The target is a sigma-70 family RNA polymerase sigma factor from Clostridium.

Target sequence: MQSSSFEKALEVELENFYNIDKYPSEYTAFNVLGMEIQIMDEKLSEILKVLPDKKRNIILLSYFMDMSDLEIGKLMNLVRSTIYRHKTSILKEIKKLYKEEAEYEEE

Starting minibinder: DEERFRALFAGDPDLSADELYAIAKEYVREFVRRHRERGFSDSEIRRRAEEAFARKTSSPRVLFALAQALAVELL

The two are predicted to dock like this:
Amino acid sequence: MQSSSFEKALEVELENFYNIDKYPSEYTAFNVLGMEIQIMDEKLSEILKVLPDKKRNIILLSYFMDMSDLEIGKLMNLVRSTIYRHKTSILKEIKKLYKEEAEYEEE
Amino acid sequence: DEERFRALFAGDPDLSADELYAIAKEYVREFVRRHRERGFSDSEIRRRAEEAFARKTSSPRVLFALAQALAVELL
């Protein structure tokens, strides 16, 4: 479980090493508790930049590191139910903002 | 568009990162939609997608774009 998400993070780091500066604005990197999590999605990156650190960290750990609510709670010193409530609320906010931008841009 | 999906999985070097990611988003969106219609959970969809993508291409650049698009779609 942890190894799959961790392997993806390592794969991204190695890929950056081999392809550094080919596309300098290719992604946005976020530092989450000492871990670097890279996001290619520009719309999501902009939303994440304006979120409070706690909200941003929960989403990145959950969906880009594939961590469980229990694991995230241990890392952030919060109980599992608190993570679940935050995640549910944050997801609704992000989905609304992301869909509004997608509809407006008309791909 | 099947032509654009072929370019994606071939790892066409003329595609910019933005173009590659846009195509990856379209492919993943359809992949996830189809699997949700069949009743698969998001956890199972993620696992199936990772396996399927690895079979279609070995390009780290393409695989990274697909993994990113998958995470966004499963939000």
């Amino acid at each position: 479980m942890q190894s799959s998400s961790f392997e993806k993070a390592l794969e991204v780091e190695l890929e950056n090493f081999y392809n550094i500066d080919k596309y300098p604005s290719e992604y946005t990197a976020f530092n989450v508790l000492g871990m670097e999590i890279q996001i290619m999605d520009e719309k999501l990156s902009e939303i994440l930049k304006v979120l409070p650190d706690k909200k941003r960290n929960i989403i990145l750990l959950s969906y880009f590191m594939d961590m469980s609510d229990l694991e995230i709670g241990k890392l952030m010193n919060l109980v599992r139910s608190t993570i679940y409530r935050h995640k549910t609320s944050i997801l609704k906010e992000i989905k609304k903002l992301y869909k509004e931008e997608a509809e407006y841009e008309e791909e | 568009d099947e032509e654009r999906f072929r370019a994606l999985f071939a790892g066409d070097p003329d595609l910019s990162a933005d173009e590659l990611y846009a195509i990856a988003k379209e492919y993943v969106r359809e992949f996830v939609r189809r699997h949700r219609e069949r009743g698969f959970s998001d956890s199972e969809i993620r696992r199936r997608a990772e396996e399927a993508f690895a079979r279609k291409t070995s390009s780290p650049r393409v695989l990274f774009a697909l993994a990113q698009a998958l995470a966004v779609e499963l939000l």

All structures and binding changes here are computed predictions, not measurements.

## Design 1

Problem: Tell me whether mutating the starting binder's Arg46 to Phe and Gln68 to Glu affects binding.

Solution: It seems to: predicted binding weakens sharply. In the starting template, Arg46 forms a salt bridge with target Asp66, and Gln68 hydrogen-bonds to the backbone of target Gln38 and Met40. The variant cannot be placed reliably, perhaps because Phe lacks the charge and Glu lacks the amide's hydrogen-bond donor.

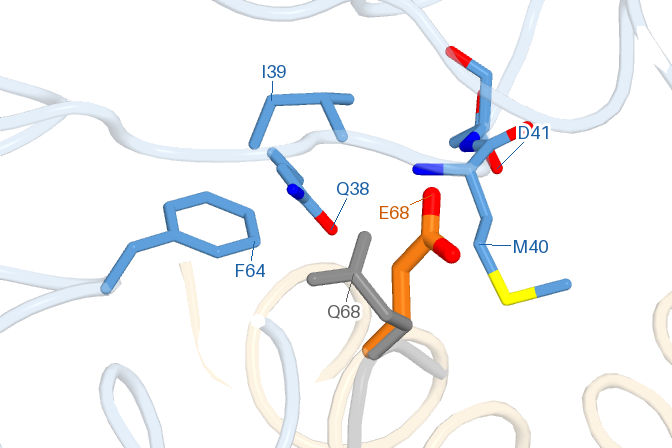
Gln68 to Glu, overlaid on the template's pose near target Gln38 and Met40, with the old side chain gray, the new orange and target residues blue. Throughout, dashed lines are the polar contacts of just the one model drawn; the discussion ignores those that don't recur across predictions.

## Design 2

Problem: Is mutating Glu2 to Asp, Lys25 to Arg and Glu50 to Gln deleterious to binding?

Solution: No; it is predicted to be advantageous, and this becomes the template. On helix 2, Lys25 only grazes target Asp41 and Tyr98, whereas arginine's longer, branched side chain makes a salt bridge with the first and a hydrogen bond with the second. Asp2 and Gln50 make no lasting contact, though no mutation is tested alone.

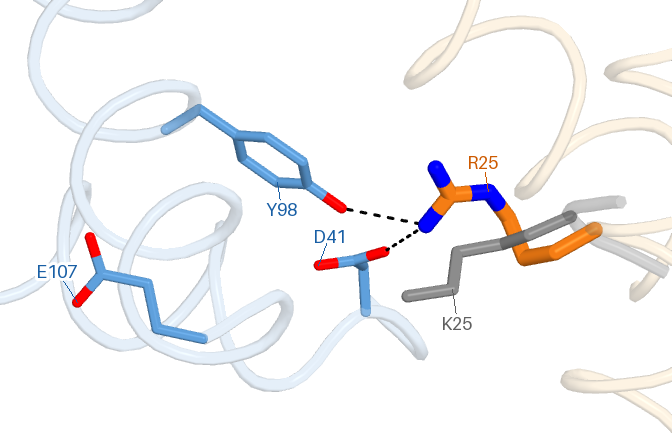
Lys25 to Arg, beside target Asp41 and Tyr98.

## Design 3

Problem: How's binding affected by Arg25 to Ala, Arg46 to Gln and Phe64 to Gln?

Solution: Very negatively, in the prediction, and no convincing complex emerges. Alanine cannot keep Arg25's polar bonds, and glutamine probably replaces binder Phe64 poorly against target Tyr27 and Met40.

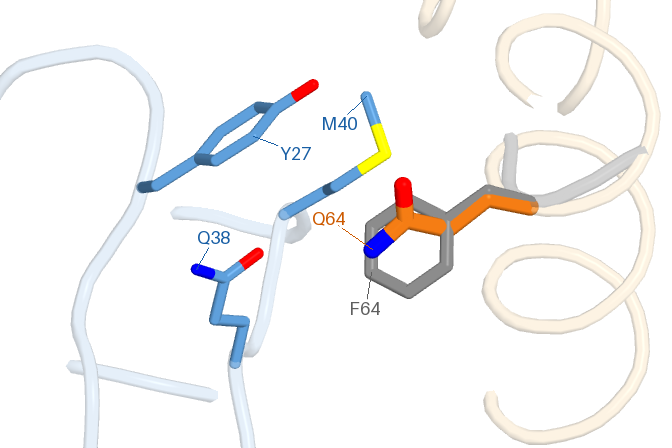
Binder Phe64 to Gln, overlaid on the template's pose near target Tyr27, Gln38 and Met40.

## Design 4

Problem: Thinking about Arg25 to Ala, Phe64 to Leu and Ala65 to Phe for the binder. Worth it?

Solution: Probably not; binding is predicted to fall steeply. Phe65 still rests against target Met40, but Leu64 leaves it. The binder shifts, losing Arg25's bonds and Tyr21's hydrogen bond to target Asp41, and new contacts with target Tyr27 and Ile94 apparently cannot compensate.

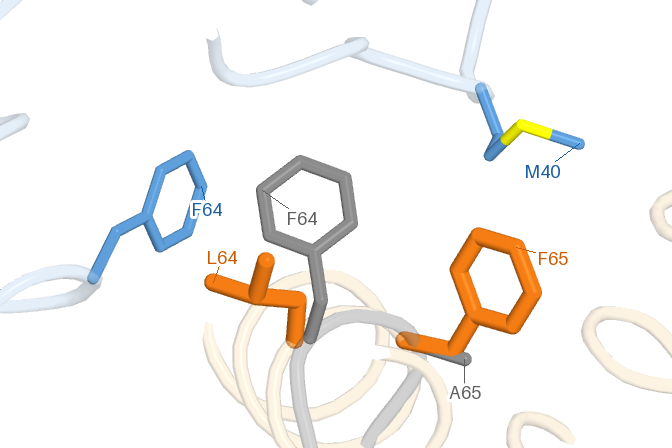
Binder Phe64 to Leu and Ala65 to Phe near target Met40 and Phe64, with the template overlaid on the new pose.

## Design 5

Problem: Tell me whether Asp18 to Gln with Glu51 to Ala affects binding.

Solution: It seems to: predicted binding improves, giving a new template. Asp18, on helix 2, sits near the likewise negative target Glu26. Neutral Gln18 hydrogen-bonds to the backbone of target Glu26 and Met40 and lies against Glu42. Trading repulsion for bonds plausibly helps, although Ala51, with no stable contact, could also contribute.

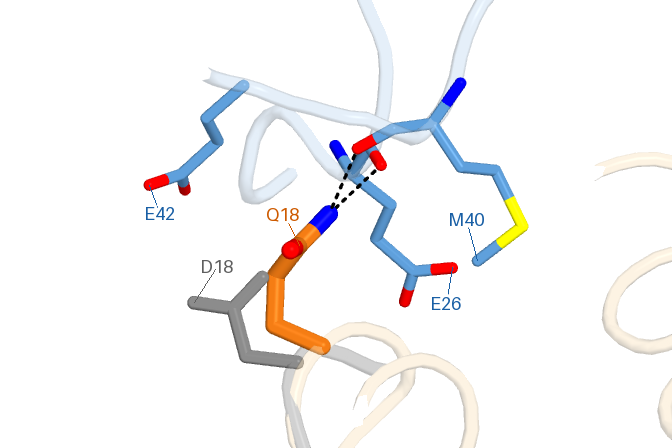
Asp18 to Gln near target Glu26, Met40 and Glu42, with the earlier binder overlaid on the new pose.

## Design 6

Problem: Is mutating Tyr21 to Thr and Arg25 to Met deleterious?

Solution: Yes, severely so in the model, which finds no dependable placement. Template Tyr21 covers target Met40 and joins Arg25 in bonding to target Asp41. Threonine is probably too short for that, and methionine has no charge.

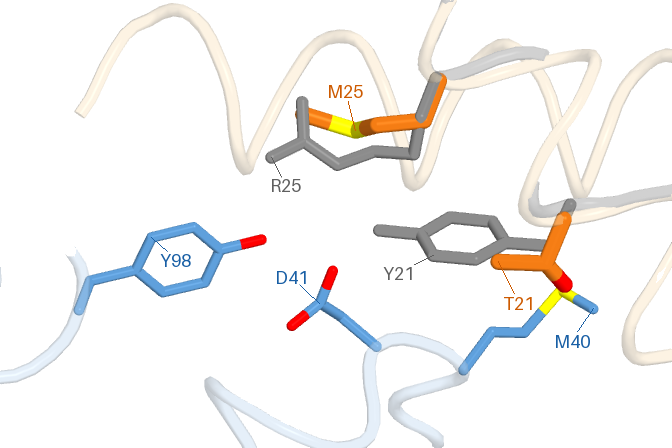
Tyr21 to Thr and Arg25 to Met, overlaid on the template's pose near target Met40, Asp41 and Tyr98.

## Design 7

Problem: How's binding affected by Ala17 to Asn and Ala67 to Ile?

Solution: Negatively, by a large predicted margin. Ala17's packing against target Glu26 gives way to a hydrogen bond, position 67 still makes no lasting contact, and the binder moves. These contacts don't explain the drop.

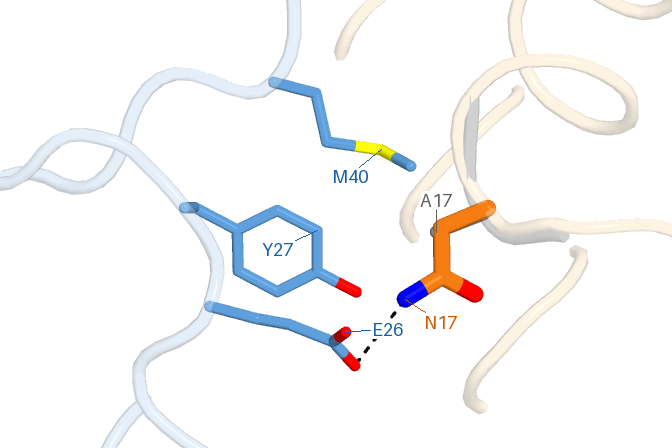
Ala17 to Asn near target Glu26, Tyr27 and Met40, with the template overlaid on the new pose.

## Design 8

Problem: Thinking about Ala54 to Trp and Phe64 to Leu for the binder. Worth it?

Solution: Probably not; binding is predicted to plunge, and the pose is uncertain. Leucine may cover target Met40 less well than the aromatic ring. Ala54 has no regular target partner, but bulky tryptophan could disturb helix 3.

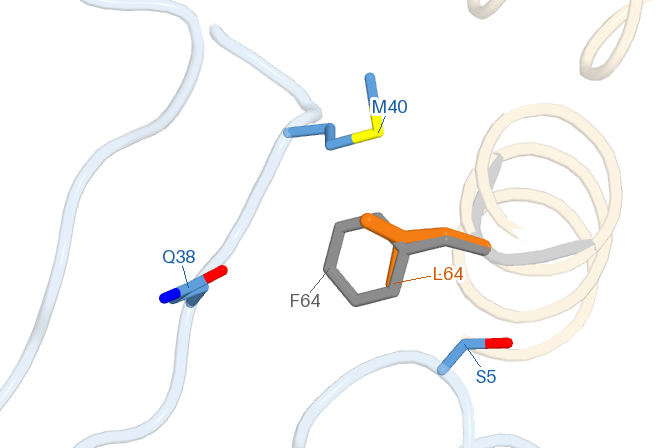
Binder Phe64 to Leu, overlaid on the template's pose near target Gln38 and Met40.

## Design 9

Problem: Tell me whether Gln68 to Leu with Leu75 to Glu affects binding.

Solution: It seems to: computed binding weakens greatly, with no trustworthy pose. A leucine side chain cannot make Gln68's hydrogen bonds, and Glu75 would bring charge to the hydrophobic patch of target Leu44, Tyr63 and Leu91. Either could be responsible.

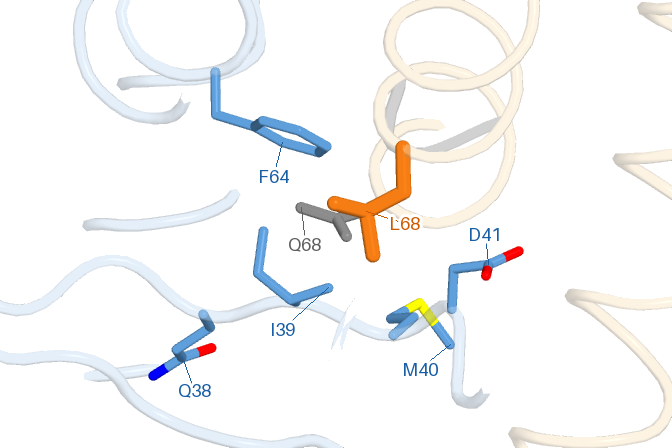
Gln68 to Leu, overlaid on the template's pose near target Gln38, Ile39 and Met40.

## Design 10

Problem: Is mutating Gln18 to Tyr, Arg46 to Val and Ala65 to Ser deleterious?

Solution: Yes, strongly, according to the prediction, which leaves the pose unresolved. Likely casualties are Gln18's bonds to the target backbone and Arg46's salt bridge with target Asp66. Ala65 only brushes target Met40 in the template.

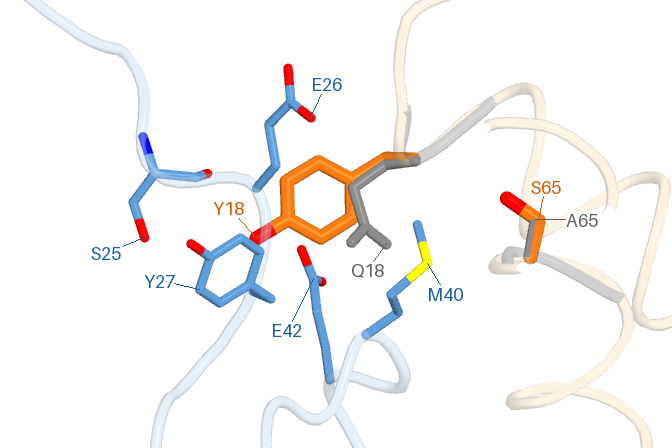
Gln18 to Tyr and Ala65 to Ser, overlaid on the template's pose near target Glu26, Met40 and Glu42.

## Design 11

Problem: How's binding affected by Ala71 to Phe and Leu75 to Tyr?

Solution: Very negatively, the model predicts. Ala71 touches target Phe64, while Phe71 also spreads over target Leu44, Ile59, Tyr63, Leu91 and Ile94. Tyr75 moves to target Lys95 and Tyr98. The rings may wedge the binder out of position: it shifts, and its own Phe64 loses target Met40.

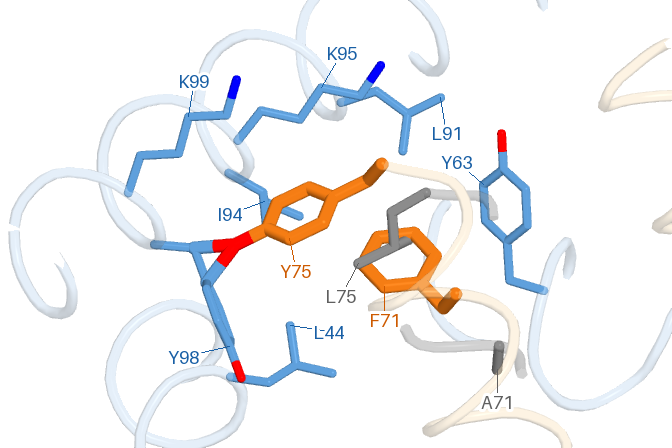
Ala71 to Phe and Leu75 to Tyr, among target Leu44, Tyr63, Leu91, Lys95 and Tyr98.

## Design 12

Problem: Thinking about Gln18 to Ser, Arg25 to Lys and Gln68 to Asn. Worth it?

Solution: Probably not; a large loss of binding is expected. The binder shifts, yet Asn68 keeps Gln68's contacts. Ser18 loses its hold on the target backbone and Lys25 scarcely reaches target Asp41 and Tyr98, suggesting that similar chemistry is not enough on helix 2.

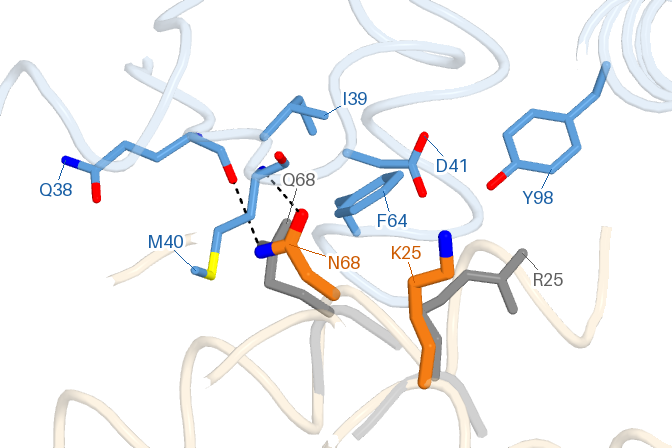
Gln68 to Asn and Arg25 to Lys, near target Gln38, Met40, Asp41 and Tyr98.

## Design 13

Problem: Tell me whether mutating Tyr21 to Gly, Ala67 to Arg and Leu74 to Ile affects binding.

Solution: It seems to: modelled binding weakens drastically. Ile74 settles against target Tyr63 and Arg67 finds no stable partner. Glycine gives up Tyr21's grip on target Met40 and Asp41 and may loosen helix 2. The binder moves, and Gln18's hydrogen bonds disappear too.

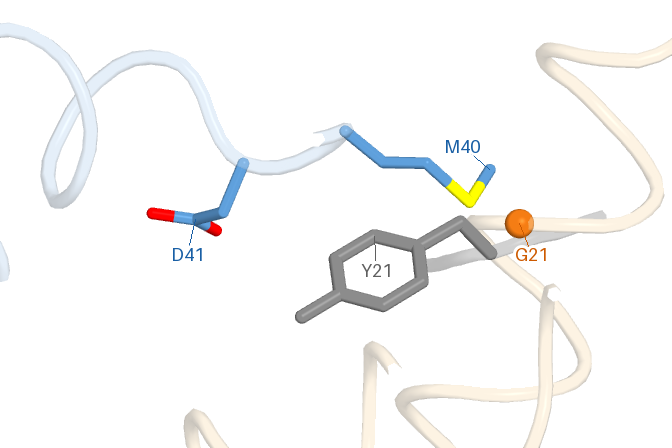
Tyr21 to Gly, beside target Met40 and Asp41.

## Design 14

Problem: Is mutating binder Leu63 to Tyr, Gln68 to Met and Ala71 to Met deleterious?

Solution: Yes, heavily so in the prediction, with no credible pose. Met68 cannot reproduce the amide's bonds to the target strand, and Met71 may crowd target Phe64. Leu63 has no consistent target contact to lose.

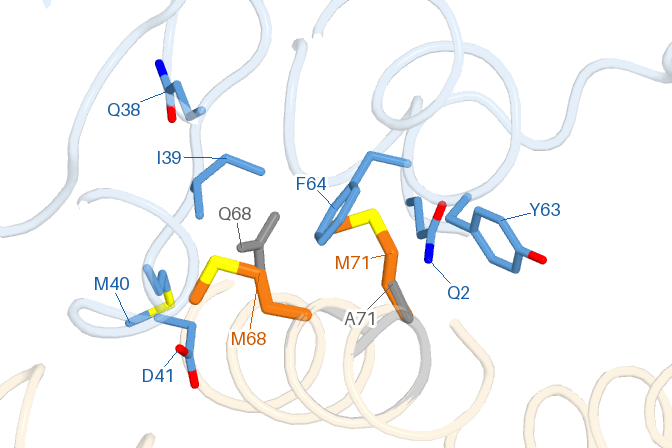
Gln68 to Met and Ala71 to Met, overlaid on the template's pose near target Gln38, Met40, Tyr63 and Phe64.

## Design 15

Problem: How's binding affected by Asp1 to Ser, Phe5 to Met and Leu75 to Ile?

Solution: Positively, in the prediction, so this becomes the template. Terminal Ile75 keeps target Tyr63 and Leu91 but releases Leu44, while binder Leu74 now meets target Tyr63. Positions 1 and 5 make no lasting contact, so the source of the gain is unclear.

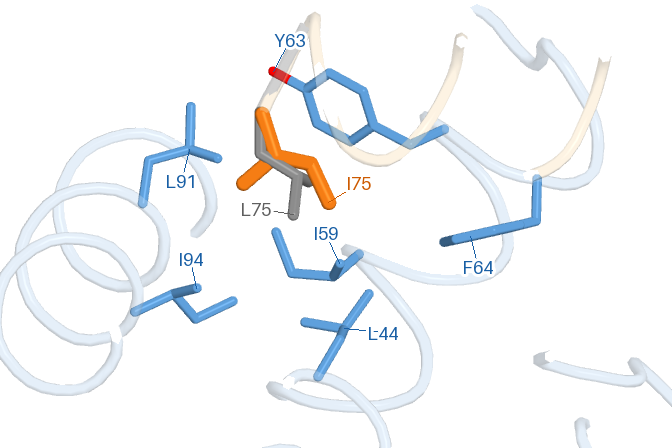
Leu75 to Ile, among target Leu44, Tyr63 and Leu91.

## Design 16

Problem: Thinking about Ala65 to Met, Ala71 to Ile and Ile75 to Leu. Worth it?

Solution: Probably not; binding is predicted to fall. Met65 reaches target Met40, Ile71 keeps alanine's partners, and Leu75 regains target Leu44. Binder Arg61 also pairs with target Glu26. Losses elsewhere may outweigh this: Gln18's bond to target Glu26, Gln68's packing against target Ile39, and Leu74's against target Tyr63.

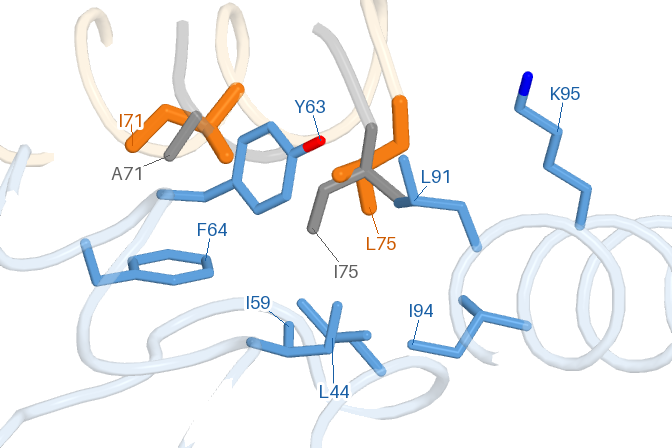
Ile75 to Leu and Ala71 to Ile, among target Leu44, Tyr63, Phe64 and Leu91.

## What the target wants

The best overall is design 15, predicted to bind far better than the start. It carries the mutations of designs 2, 5 and 15.

Final sequence: SDERMRALFAGDPDLSAQELYAIAREYVREFVRRHRERGFSDSEIRRRAQAAFARKTSSPRVLFALAQALAVELI

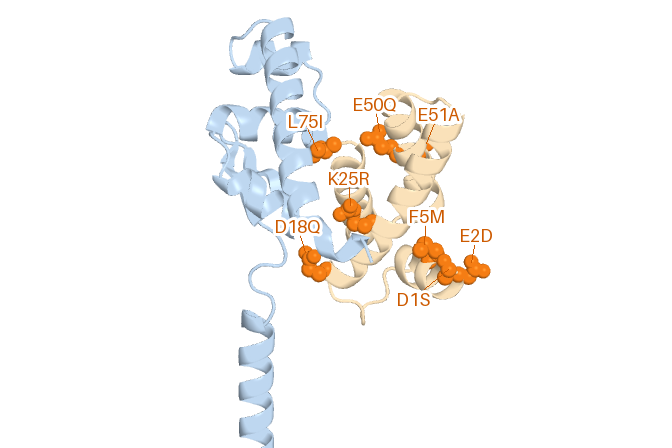
The final complex, with the target pale blue, the binder pale orange and side chains that differ from the start as orange spheres.

Because mutations come in groups, preferences at single positions are inferences. The predictions favor a binder that surrounds target Met40 and Asp41. On helix 2, that means a neutral amide at 18 for the target backbone, tyrosine at 21 for packing and hydrogen bonding, and arginine at 25 for target Asp41 and Tyr98. Helix 3 offers Arg46 to target Asp66. Helix 4 supplies aromatic Phe64 against target Met40 and the Gln68 amide along the target strand. Small Ala71 and aliphatic Val72, Leu74 and Ile75 then cover the surface around target Tyr63, Phe64, Leu91 and Tyr98.

The predictions disfavor acidic residues at binder positions 18, 68 and 75, smaller side chains at 21, 25 and 64, and added bulk at 65 and 71, even when it brings new contacts.